# Substitutions in a nanobody designed against ribosome-binding factor A

The target was ribosome-binding factor A from Myxococcota, possibly a single domain of the protein. The site combined an arginine-rich helical stretch near the N terminus with a later helix end and its adjoining loop.

Target sequence: MSEGRRARRVAELLRMHVTQLIARELGDPSLDALVITTVDVPDDLSIARIGVRLMVGDDDDKARKRSLRSLHRASGRLRRMLAPRLELRRVPELSFSYDTGHDAERRVEELLEEIHAESPED

Starting nanobody (VHH): QVQLVESGGGLVQAGGSLRLSCVVSGSIPSNPFMGWYRQAPGKQRELVAAITARGTTTYVDSVKGRFTISKDNAKKTVYLQMNSLKPEDTADYFCNLGDMDTDDIDVWGQGTQVTVSS

Backbone model:
């Protein structure tokens, strides 16, 4: 638990730098409305799992797939731009996924209510 | 033993400026992380600005263009210049010193309150 302090700092820095790089350096219109919602980095700094979401406009499957494809194509370039900014010996691999957390959070609430109704004493 | 002492907080009107200082006593690691965080009531603590050993800076979007982090290595001091302050900047501000290479150092100050009146 306490061993995650460096991973926390790296995750925080990644969130801020990747946000800026997407906005200013990639020049890809499919990423214009994209925001980073989560960054998870394991203690060995091997990978950064980055959740993204489109905040404005239509958020349909085509738009989601287009934005993820663009990010996956740009991941090597993003890592090269991140290296001097993080000042780490090795930059984590970048893994992007679409964050359906709002929908998933509501579904989790629905499931918990169903479980509570079946086992109310728990 | 490393300690951090923040200063420079206070009450200011919207549109005003404050300069926060964080003085480090003790040894600073060779690859330091130095960051300013803030925590508003009922909110999680968030990183506002960070500066690395080589002086690379980064900022959360909500303060970009208004806040500037800097350091003076000779004085072992990290600054946060806060311009064009808004009521939503109201929070406790904390200085953090860490090590980018290890988990051995993670030191926090006690914080300094910034209150921005509308």
């Amino acid at each position: 638990m306490s061993e995650g302090r460096r991973a926390r700092r790296v995750a925080e820095l990644l969130r801020m730098h990747v946000t800026q790089l997407i906005a200013r350096e990639l020049g890809d219109p499919s990423l214009d409305a994209l925001v980073i919602t989560t960054v998870d980095v394991p203690d060995d700094l091997s990978i950064a799992r980055i959740g993204v979401r489109l905040m404005v406009g239509d958020d349909d499957d085509k738009a989601r797939k287009r934005s993820l494809r663009s990010l996956h194509r740009a991941s090597g370039r993003l890592r090269r731009m991140l290296a001097p900014r993080l000042e780490l010996r090795r930059v984590p691999e970048l893994s992007f996924s679409y964050d359906t957390g709002h929908d998933a959070e509501r579904r989790v609430e629905e499931l918990l209510e169903e479980i509570h109704a079946e086992s109310p004493e728990d | 033993q490393v300690q951090l002492v923040e200063s420079g907080g206070g009450l200011v009107q919207a549109g005003g400026s404050l300069r926060l200082s964080c003085v480090v006593s003790g040894s600073i690691p060779s690859n330091p992380f130095m960051g300013w965080y803030r925590q508003a009531p009922g909110k999680q603590r968030e990183l506002v600005a960070a500066i690395t050993a080589r002086g690379t800076t980064t900022y959360v979007d909500s303060v970009k263009g208004r806040f500037t982090i800097s350091k003076d290595n000779a004085k072992k001091t990290v600054y946060l210049q806060m311009n064009s302050l808004k009521p939503e900047d109201t929070a406790d501000y904390f200085c953090n010193l860490g090590d980018m290479d290890t988990d051995d150092i993670d030191v926090w100050g006690q914080g300094t309150q910034v209150t921005v009146s509308s």

Numbering is sequential along each chain and follows no antibody scheme. All structures here were predicted, and every effect came from a computed assessment of the interface, with nothing measured.

In the starting model, the binder's CDR3 lay against target Arg5, Arg6, Arg8 and Arg9. Its CDR2 reached from target Met16, His17 and Gln20 across to Glu87, while its framework residues Tyr37 and Leu47 met target Glu12. Each candidate was compared with the parent, meaning the best design up to that point.

## G98Q

G98Q was predicted to bind far worse than the parent. Gly98 in CDR3 had only grazed target Arg9, and with glutamine there the model could not place the binder reliably. The position may have little room for a side chain, or the loop may need a backbone shape that glycine adopts easily.

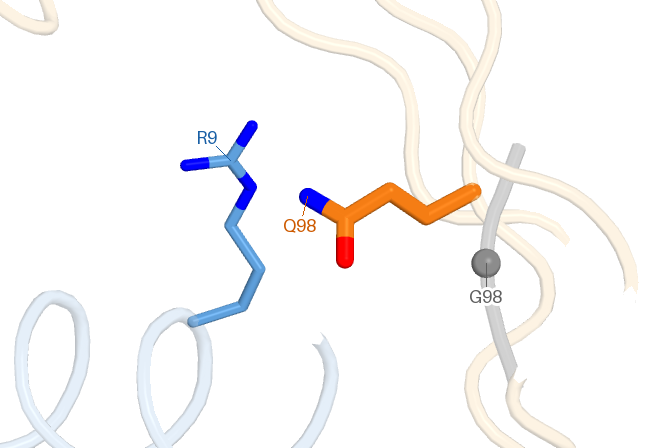
G98Q near target Arg9, with the old side chain in gray, the new one in orange and target residues in blue. Each close-up shows one of several predicted models, with close polar atoms joined by dashes; only those that persist from model to model count as bonds in the text.

## T102V/D103E

This CDR3 pair was computed to be unfavorable. Binder Asp103 had packed against target Arg6 and hydrogen-bonded to its backbone. The longer Glu103 rested on Gly4 and Arg6 but lost that bond and came close to the target's negatively charged Asp43. Val102, like the threonine before it, hardly met the target. The lost bond and the charge repulsion plausibly outweighed a new backbone hydrogen bond from binder Ile105 to target Arg9.

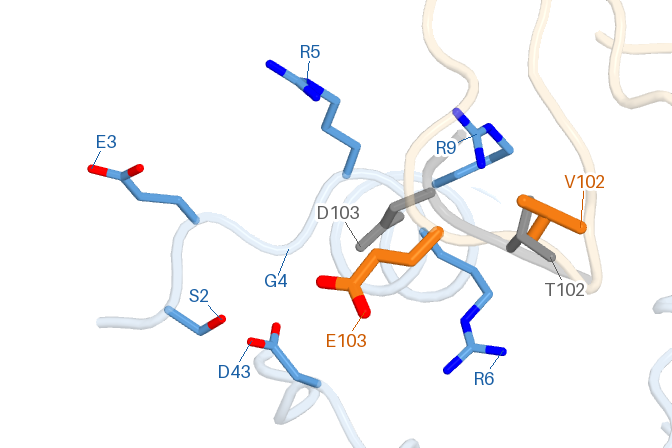
T102V/D103E with target Gly4, Arg6, Arg9 and Asp43.

## M100Y

Predicted binding was much worse with M100Y. Met100 in CDR3 had nestled against target Leu13 and Leu88, and the tyrosine variant gave no trustworthy pose. A flexible, nonpolar methionine can mold itself around leucines, which a rigid ring with a polar tip probably could not do here.

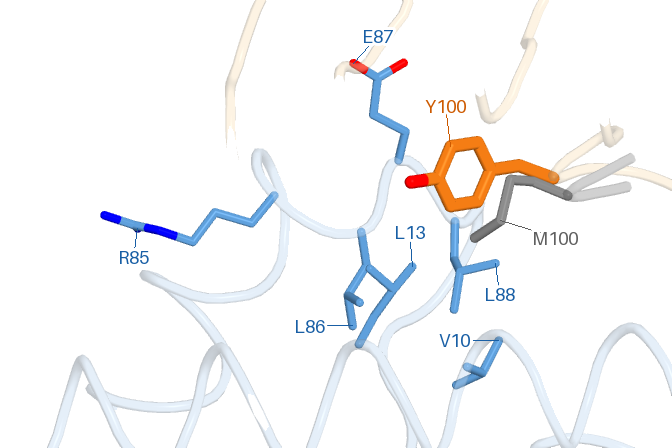
M100Y with target Leu13, Leu86 and Leu88.

## Y59V/D106Y

Y59V/D106Y was computed to be strongly unfavorable. In the parent, the backbone of binder Tyr59 hydrogen-bonded to target Gln20, and Asp106 formed salt bridges with target Arg5, Arg8 and Arg9. The candidate had no dependable pose. Removing a carboxylate from that positive cluster is a likely cost, although its effect could not be separated from that of Y59V.

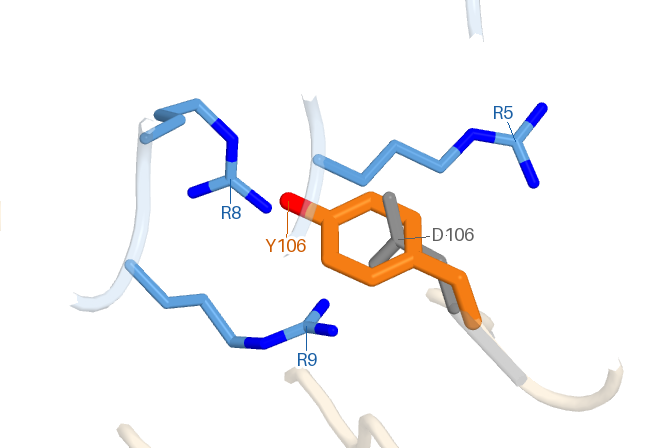
D106Y with target Arg5, Arg8 and Arg9, the variant laid onto the earlier design's pose.

## T56L/N96T

The T56L/N96T candidate was predicted to bind far worse. Thr56 in CDR2 had leaned on target Arg85 and hydrogen-bonded to Glu87, while Asn96 in CDR3 only brushed target Arg8 and Arg9. Leucine has no hydroxyl to offer Glu87, but with both residues changed and the binder's placement uncertain, the cause remained open.

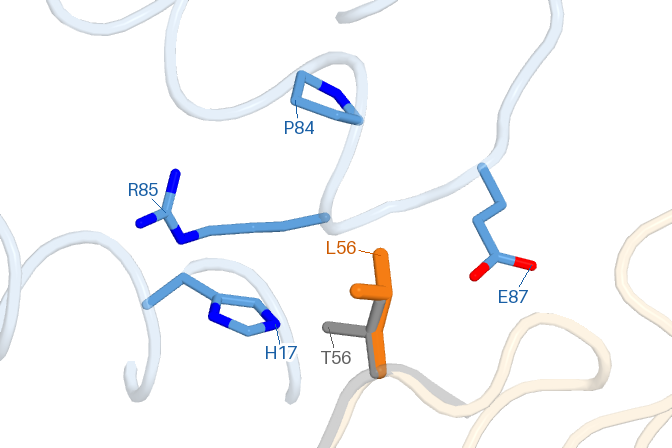
T56L with target Arg85 and Glu87, the variant laid onto the earlier design's pose.

## T58N/Y59F/G98S/D106N

Together these substitutions were computed to be highly unfavorable. No convincing complex emerged. Binder Thr58 had packed against target Met16 and His17, next to Tyr59's backbone bond with target Gln20, and asparagine made that position more polar. G98S again put a side chain beside target Arg9, and D106N kept aspartate's shape while removing the charge that paired with the arginines. Any of these could have contributed.

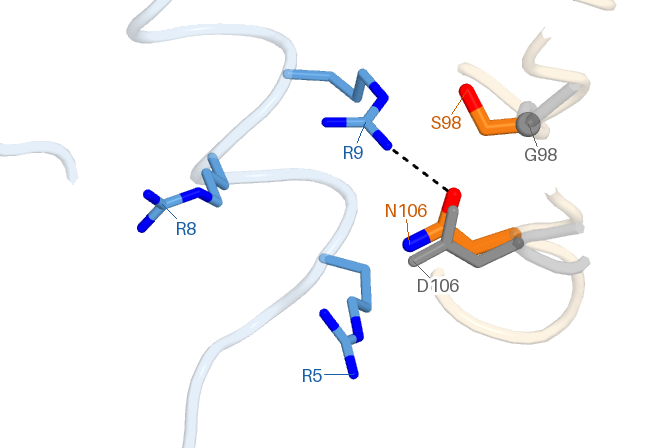
G98S and D106N with target Arg5, Arg8 and Arg9.

## T58V

T58V was predicted to bind better and became the parent. Val58 in CDR2 packed against target Met16 and His17 just as threonine had, and binder Lys64 gained a hydrogen bond to target Gln20. Valine is nearly threonine's shape, with a methyl in place of the hydroxyl. The benefit probably came from presenting a fully nonpolar surface to Met16 without adding bulk.

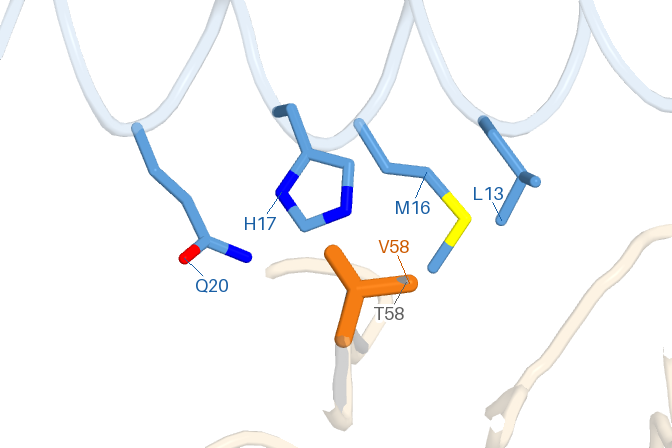
T58V with target Leu13, Met16, His17 and Gln20.

## T52H/A53Y/G55N/D103Y

This set was computed to be unfavorable against the T58V parent. Binder Thr52 had hydrogen-bonded to target Glu87, whereas His52 turned to target Leu13 and His17, hydrogen-bonding to the latter. Tyr53 did pack against Glu87, but binder Arg54 and Thr56 lost their bonds to it, and Asn55 made no lasting contact.

In CDR3, Tyr103 lay against target Arg6 and Arg9 and bonded to Arg5 through its own backbone, replacing aspartate's bonds to the target backbone. Contacts gained elsewhere along the helix apparently did not make up for the looser hold on Glu87.

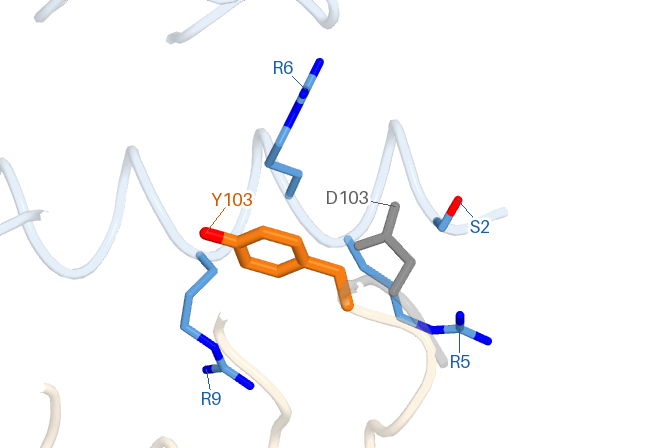
D103Y with target Arg5, Arg6 and Arg9, the old binder laid onto the new pose.

## T52L/G55A

Predicted binding was better with T52L/G55A, and both substitutions were carried forward. Leu52 gave up threonine's hydrogen bond to target Glu87 but packed against both Leu86 and Glu87. Ala55, like the glycine, only skimmed Glu87. Binder Thr56 added a backbone bond to that glutamate, and binder Asp61 replaced Lys64 in bonding to target Gln20.

Hydrophobic contact with Leu86 is a reasonable explanation, with the CDR2 backbone helping to satisfy Glu87, although neither substitution was tried alone.

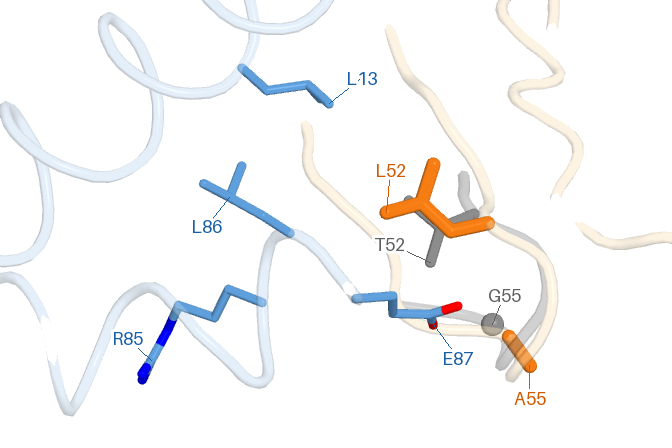
T52L/G55A with target Leu13, Arg85, Leu86 and Glu87.

## N31H/A53L

N31H/A53L was predicted to bind about as well as the parent, which stayed in place. Asn31 in CDR1 had been at the fringe of target Glu87, and His31 packed against it and hydrogen-bonded to its backbone. Leu53 kept alanine's backbone bond to Glu87, an interaction that needs no particular side chain. The added contacts brought no clear computed gain.

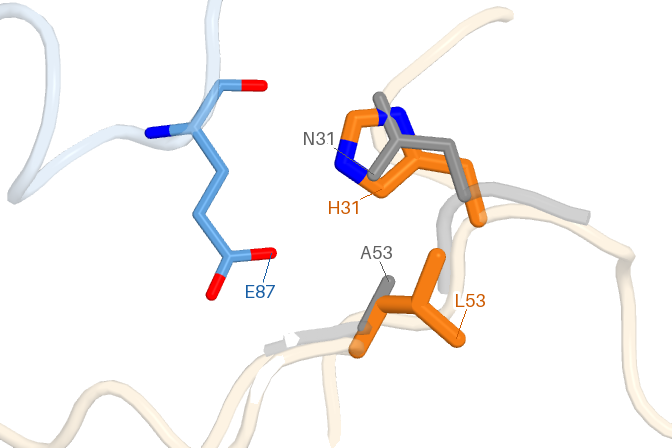
N31H/A53L beside target Glu87.

## F33G/A50V/T57R/D103K

The computed effect of F33G/A50V/T57R/D103K was severely unfavorable. The model found no reliable binding arrangement. F33G removed the CDR1 ring that had covered target Arg9 and Leu13. D103K replaced the carboxylate bonded to target Arg6's backbone with a positive charge, in an already positive region. Binder Ala50 and Thr57 had only lightly touched target Leu13 and His17, respectively, so the lost ring and reversed charge are the more obvious suspects.

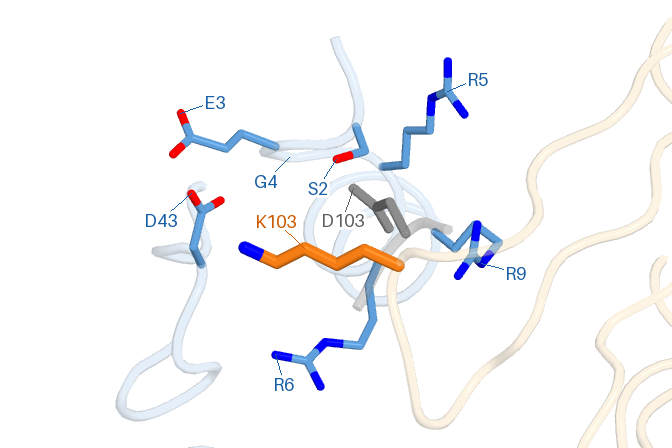
D103K with target Arg5, Arg6, Arg9 and Asp43.

## F33Y/T56S/Y59N/D106S

This candidate was predicted to bind worse. Much of the interface survived: Tyr33 still covered target Arg9 and Leu13, and Asn59 kept the backbone bond to target Gln20. Ser56 retained threonine's contacts with target Arg85 and Glu87 and added a bond to Pro84's backbone.

Ser106, however, only packed against target Arg5, with the salt bridges gone, and binder Tyr37 stopped packing against target Glu12. The missing charge is the likeliest cause, though the pose evidently could persist without it.

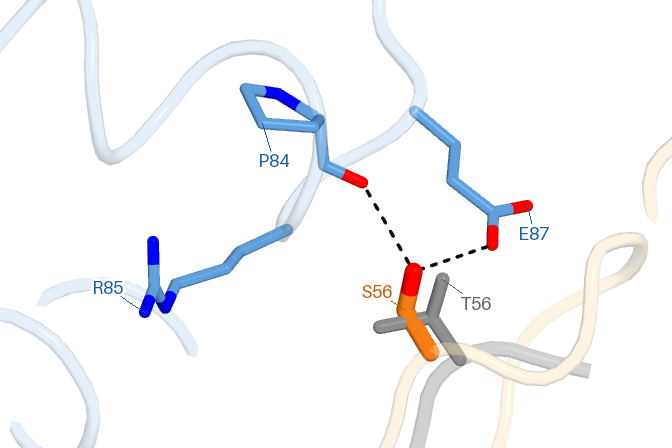
T56S with target Pro84, Arg85 and Glu87.

## V58M/Y59R/M100F/D101T

V58M/Y59R/M100F/D101T was computed to be very unfavorable. The binder's position became uncertain. Methionine lengthened the compact Val58 beside target Met16 and His17, and arginine added charge where Tyr59's backbone had met target Gln20. Asp101, whose backbone bonded to target Arg6, lost its negative charge. Phe100 put a ring where methionine had fitted against target Leu13 and Leu88. That echoed M100Y and hinted at a problem of shape, though the accompanying changes prevented a firm conclusion.

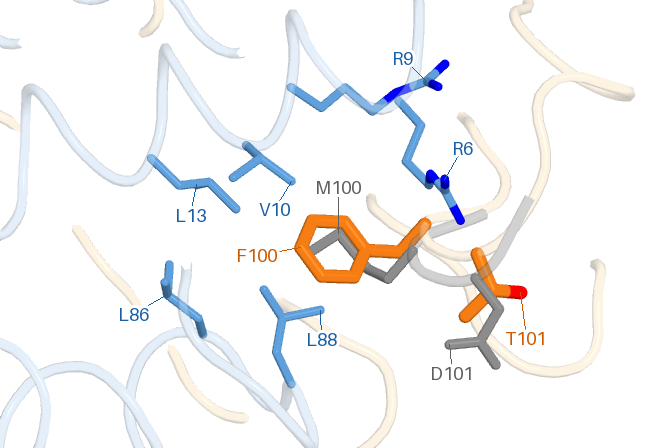
M100F and D101T with target Arg6, Leu13 and Leu88.

## I28V/N31H/A53L/T57P

I28V/N31H/A53L/T57P was computed to be favorable, and the whole set entered the parent. His31 packed against and hydrogen-bonded to target Glu87, while Leu53 preserved the backbone bond to it. Binder Ala55 took over from Thr56 in packing against target Arg85 and making a backbone bond to Glu87.

Neither Val28 nor Pro57 made steady target contact, although Thr57 had grazed target His17. Yet N31H/A53L had been neutral on the same parent, so the gain seemed to need I28V, T57P or both. Proline may have reshaped CDR2, but direct contacts did not explain the difference.

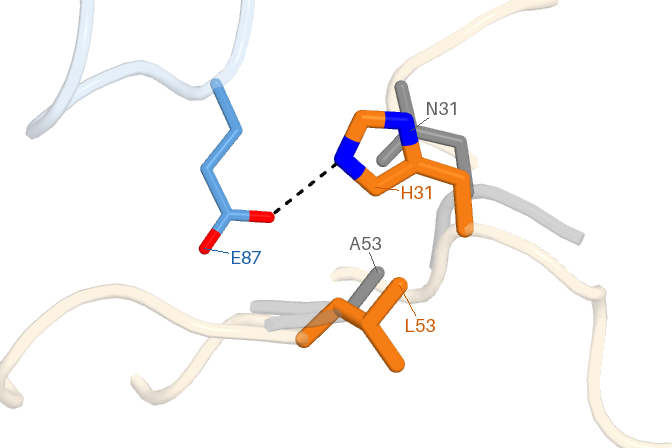
N31H and A53L beside target Glu87.

## L53F/R54K/M100K/D104S

With L53F/R54K/M100K/D104S, the nanobody was predicted to bind much worse. No credible pose remained. Binder Leu53 and Arg54 had held target Glu87 through their backbones, and Asp104 had been marginal to target Arg5. Met100 had packed against target Leu13 and made a backbone bond to Arg6. Lysine brought a positive charge to that hydrophobic spot near the arginines, making M100K a plausible but unisolated cause.

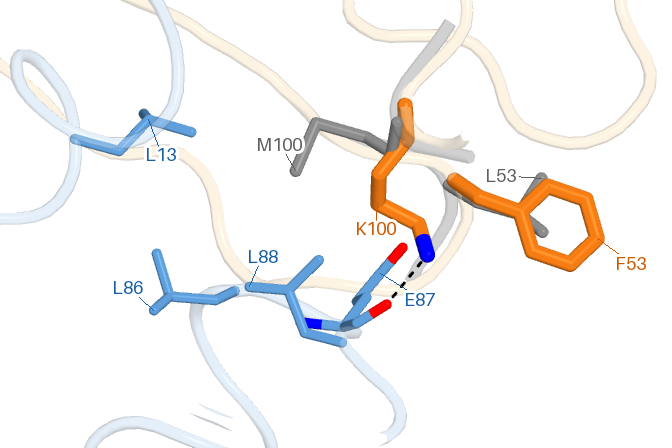
L53F and M100K with target Leu13, Leu86, Glu87 and Leu88.

## L52V

L52V alone was computed to be strongly unfavorable. Leu52 had spanned target Leu13, Leu86 and Glu87, while the shorter valine reached only Leu13. Binder Leu53 lost its backbone bond to Glu87, and His31 shifted its bond to that residue's backbone. A new salt bridge from binder Asp61 to target Arg24 did not compensate. Leucine's reach appeared to matter as well as its hydrophobicity.

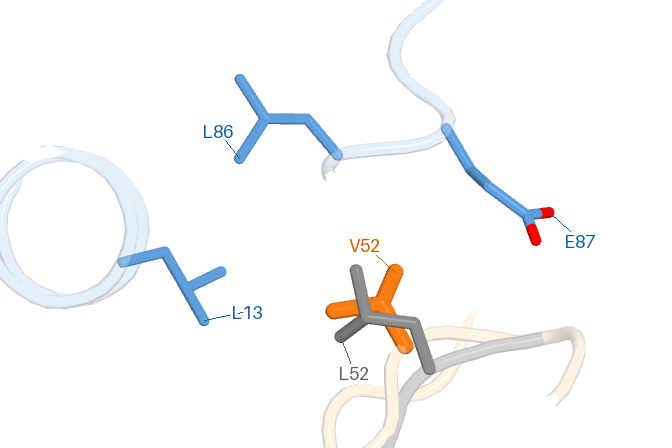
L52V with target Leu13, Leu86 and Glu87, the old binder laid onto the new pose.

## What the predictions favor at this site

The best design carried I28V/N31H/T52L/A53L/G55A/T57P/T58V. It had a confidently modelled interface and was predicted to bind far better than the starting nanobody.

Final sequence: QVQLVESGGGLVQAGGSLRLSCVVSGSVPSHPFMGWYRQAPGKQRELVAAILLRATPVYVDSVKGRFTISKDNAKKTVYLQMNSLKPEDTADYFCNLGDMDTDDIDVWGQGTQVTVSS

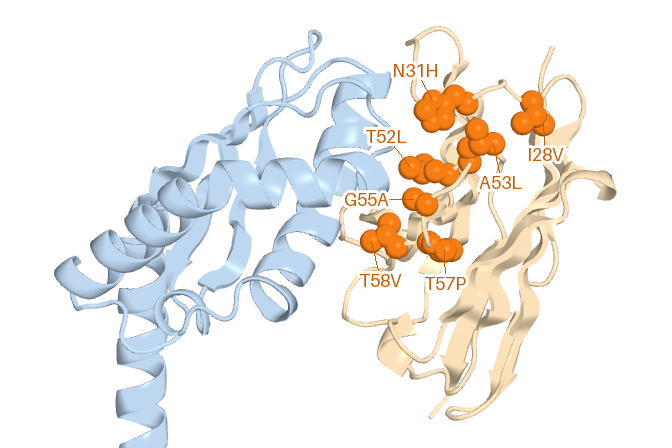
The whole final complex, with the target in pale blue, the binder in pale orange and side chains that differ from the start as orange spheres.

At the target's arginine-rich end, the predictions favor short acidic binder residues: Asp106 pairing with Arg8 and Arg9, and Asp103 bonding to the backbone of Arg6. Every candidate that replaced either fared worse, though always alongside other substitutions.

Along the helix, they favor well-fitted nonpolar side chains on the binder. These include an aromatic ring at 33 over target Arg9 and Leu13, flexible Met100 against Leu13, and compact Val58 against Met16 and His17. Binder Tyr37 and Leu47 supported target Glu12 and were never varied.

Across to the target's loop, they favor binder Leu52 linking Leu13 with Leu86 and Glu87, while His31 and the backbone of residues 53 to 55 hydrogen-bond to Glu87.

The clearest changes to avoid, each computed to be very costly on its own, are glutamine at binder position 98, tyrosine at 100 and the shorter valine at 52. The combined substitutions also argue against bringing positive charge into CDR3.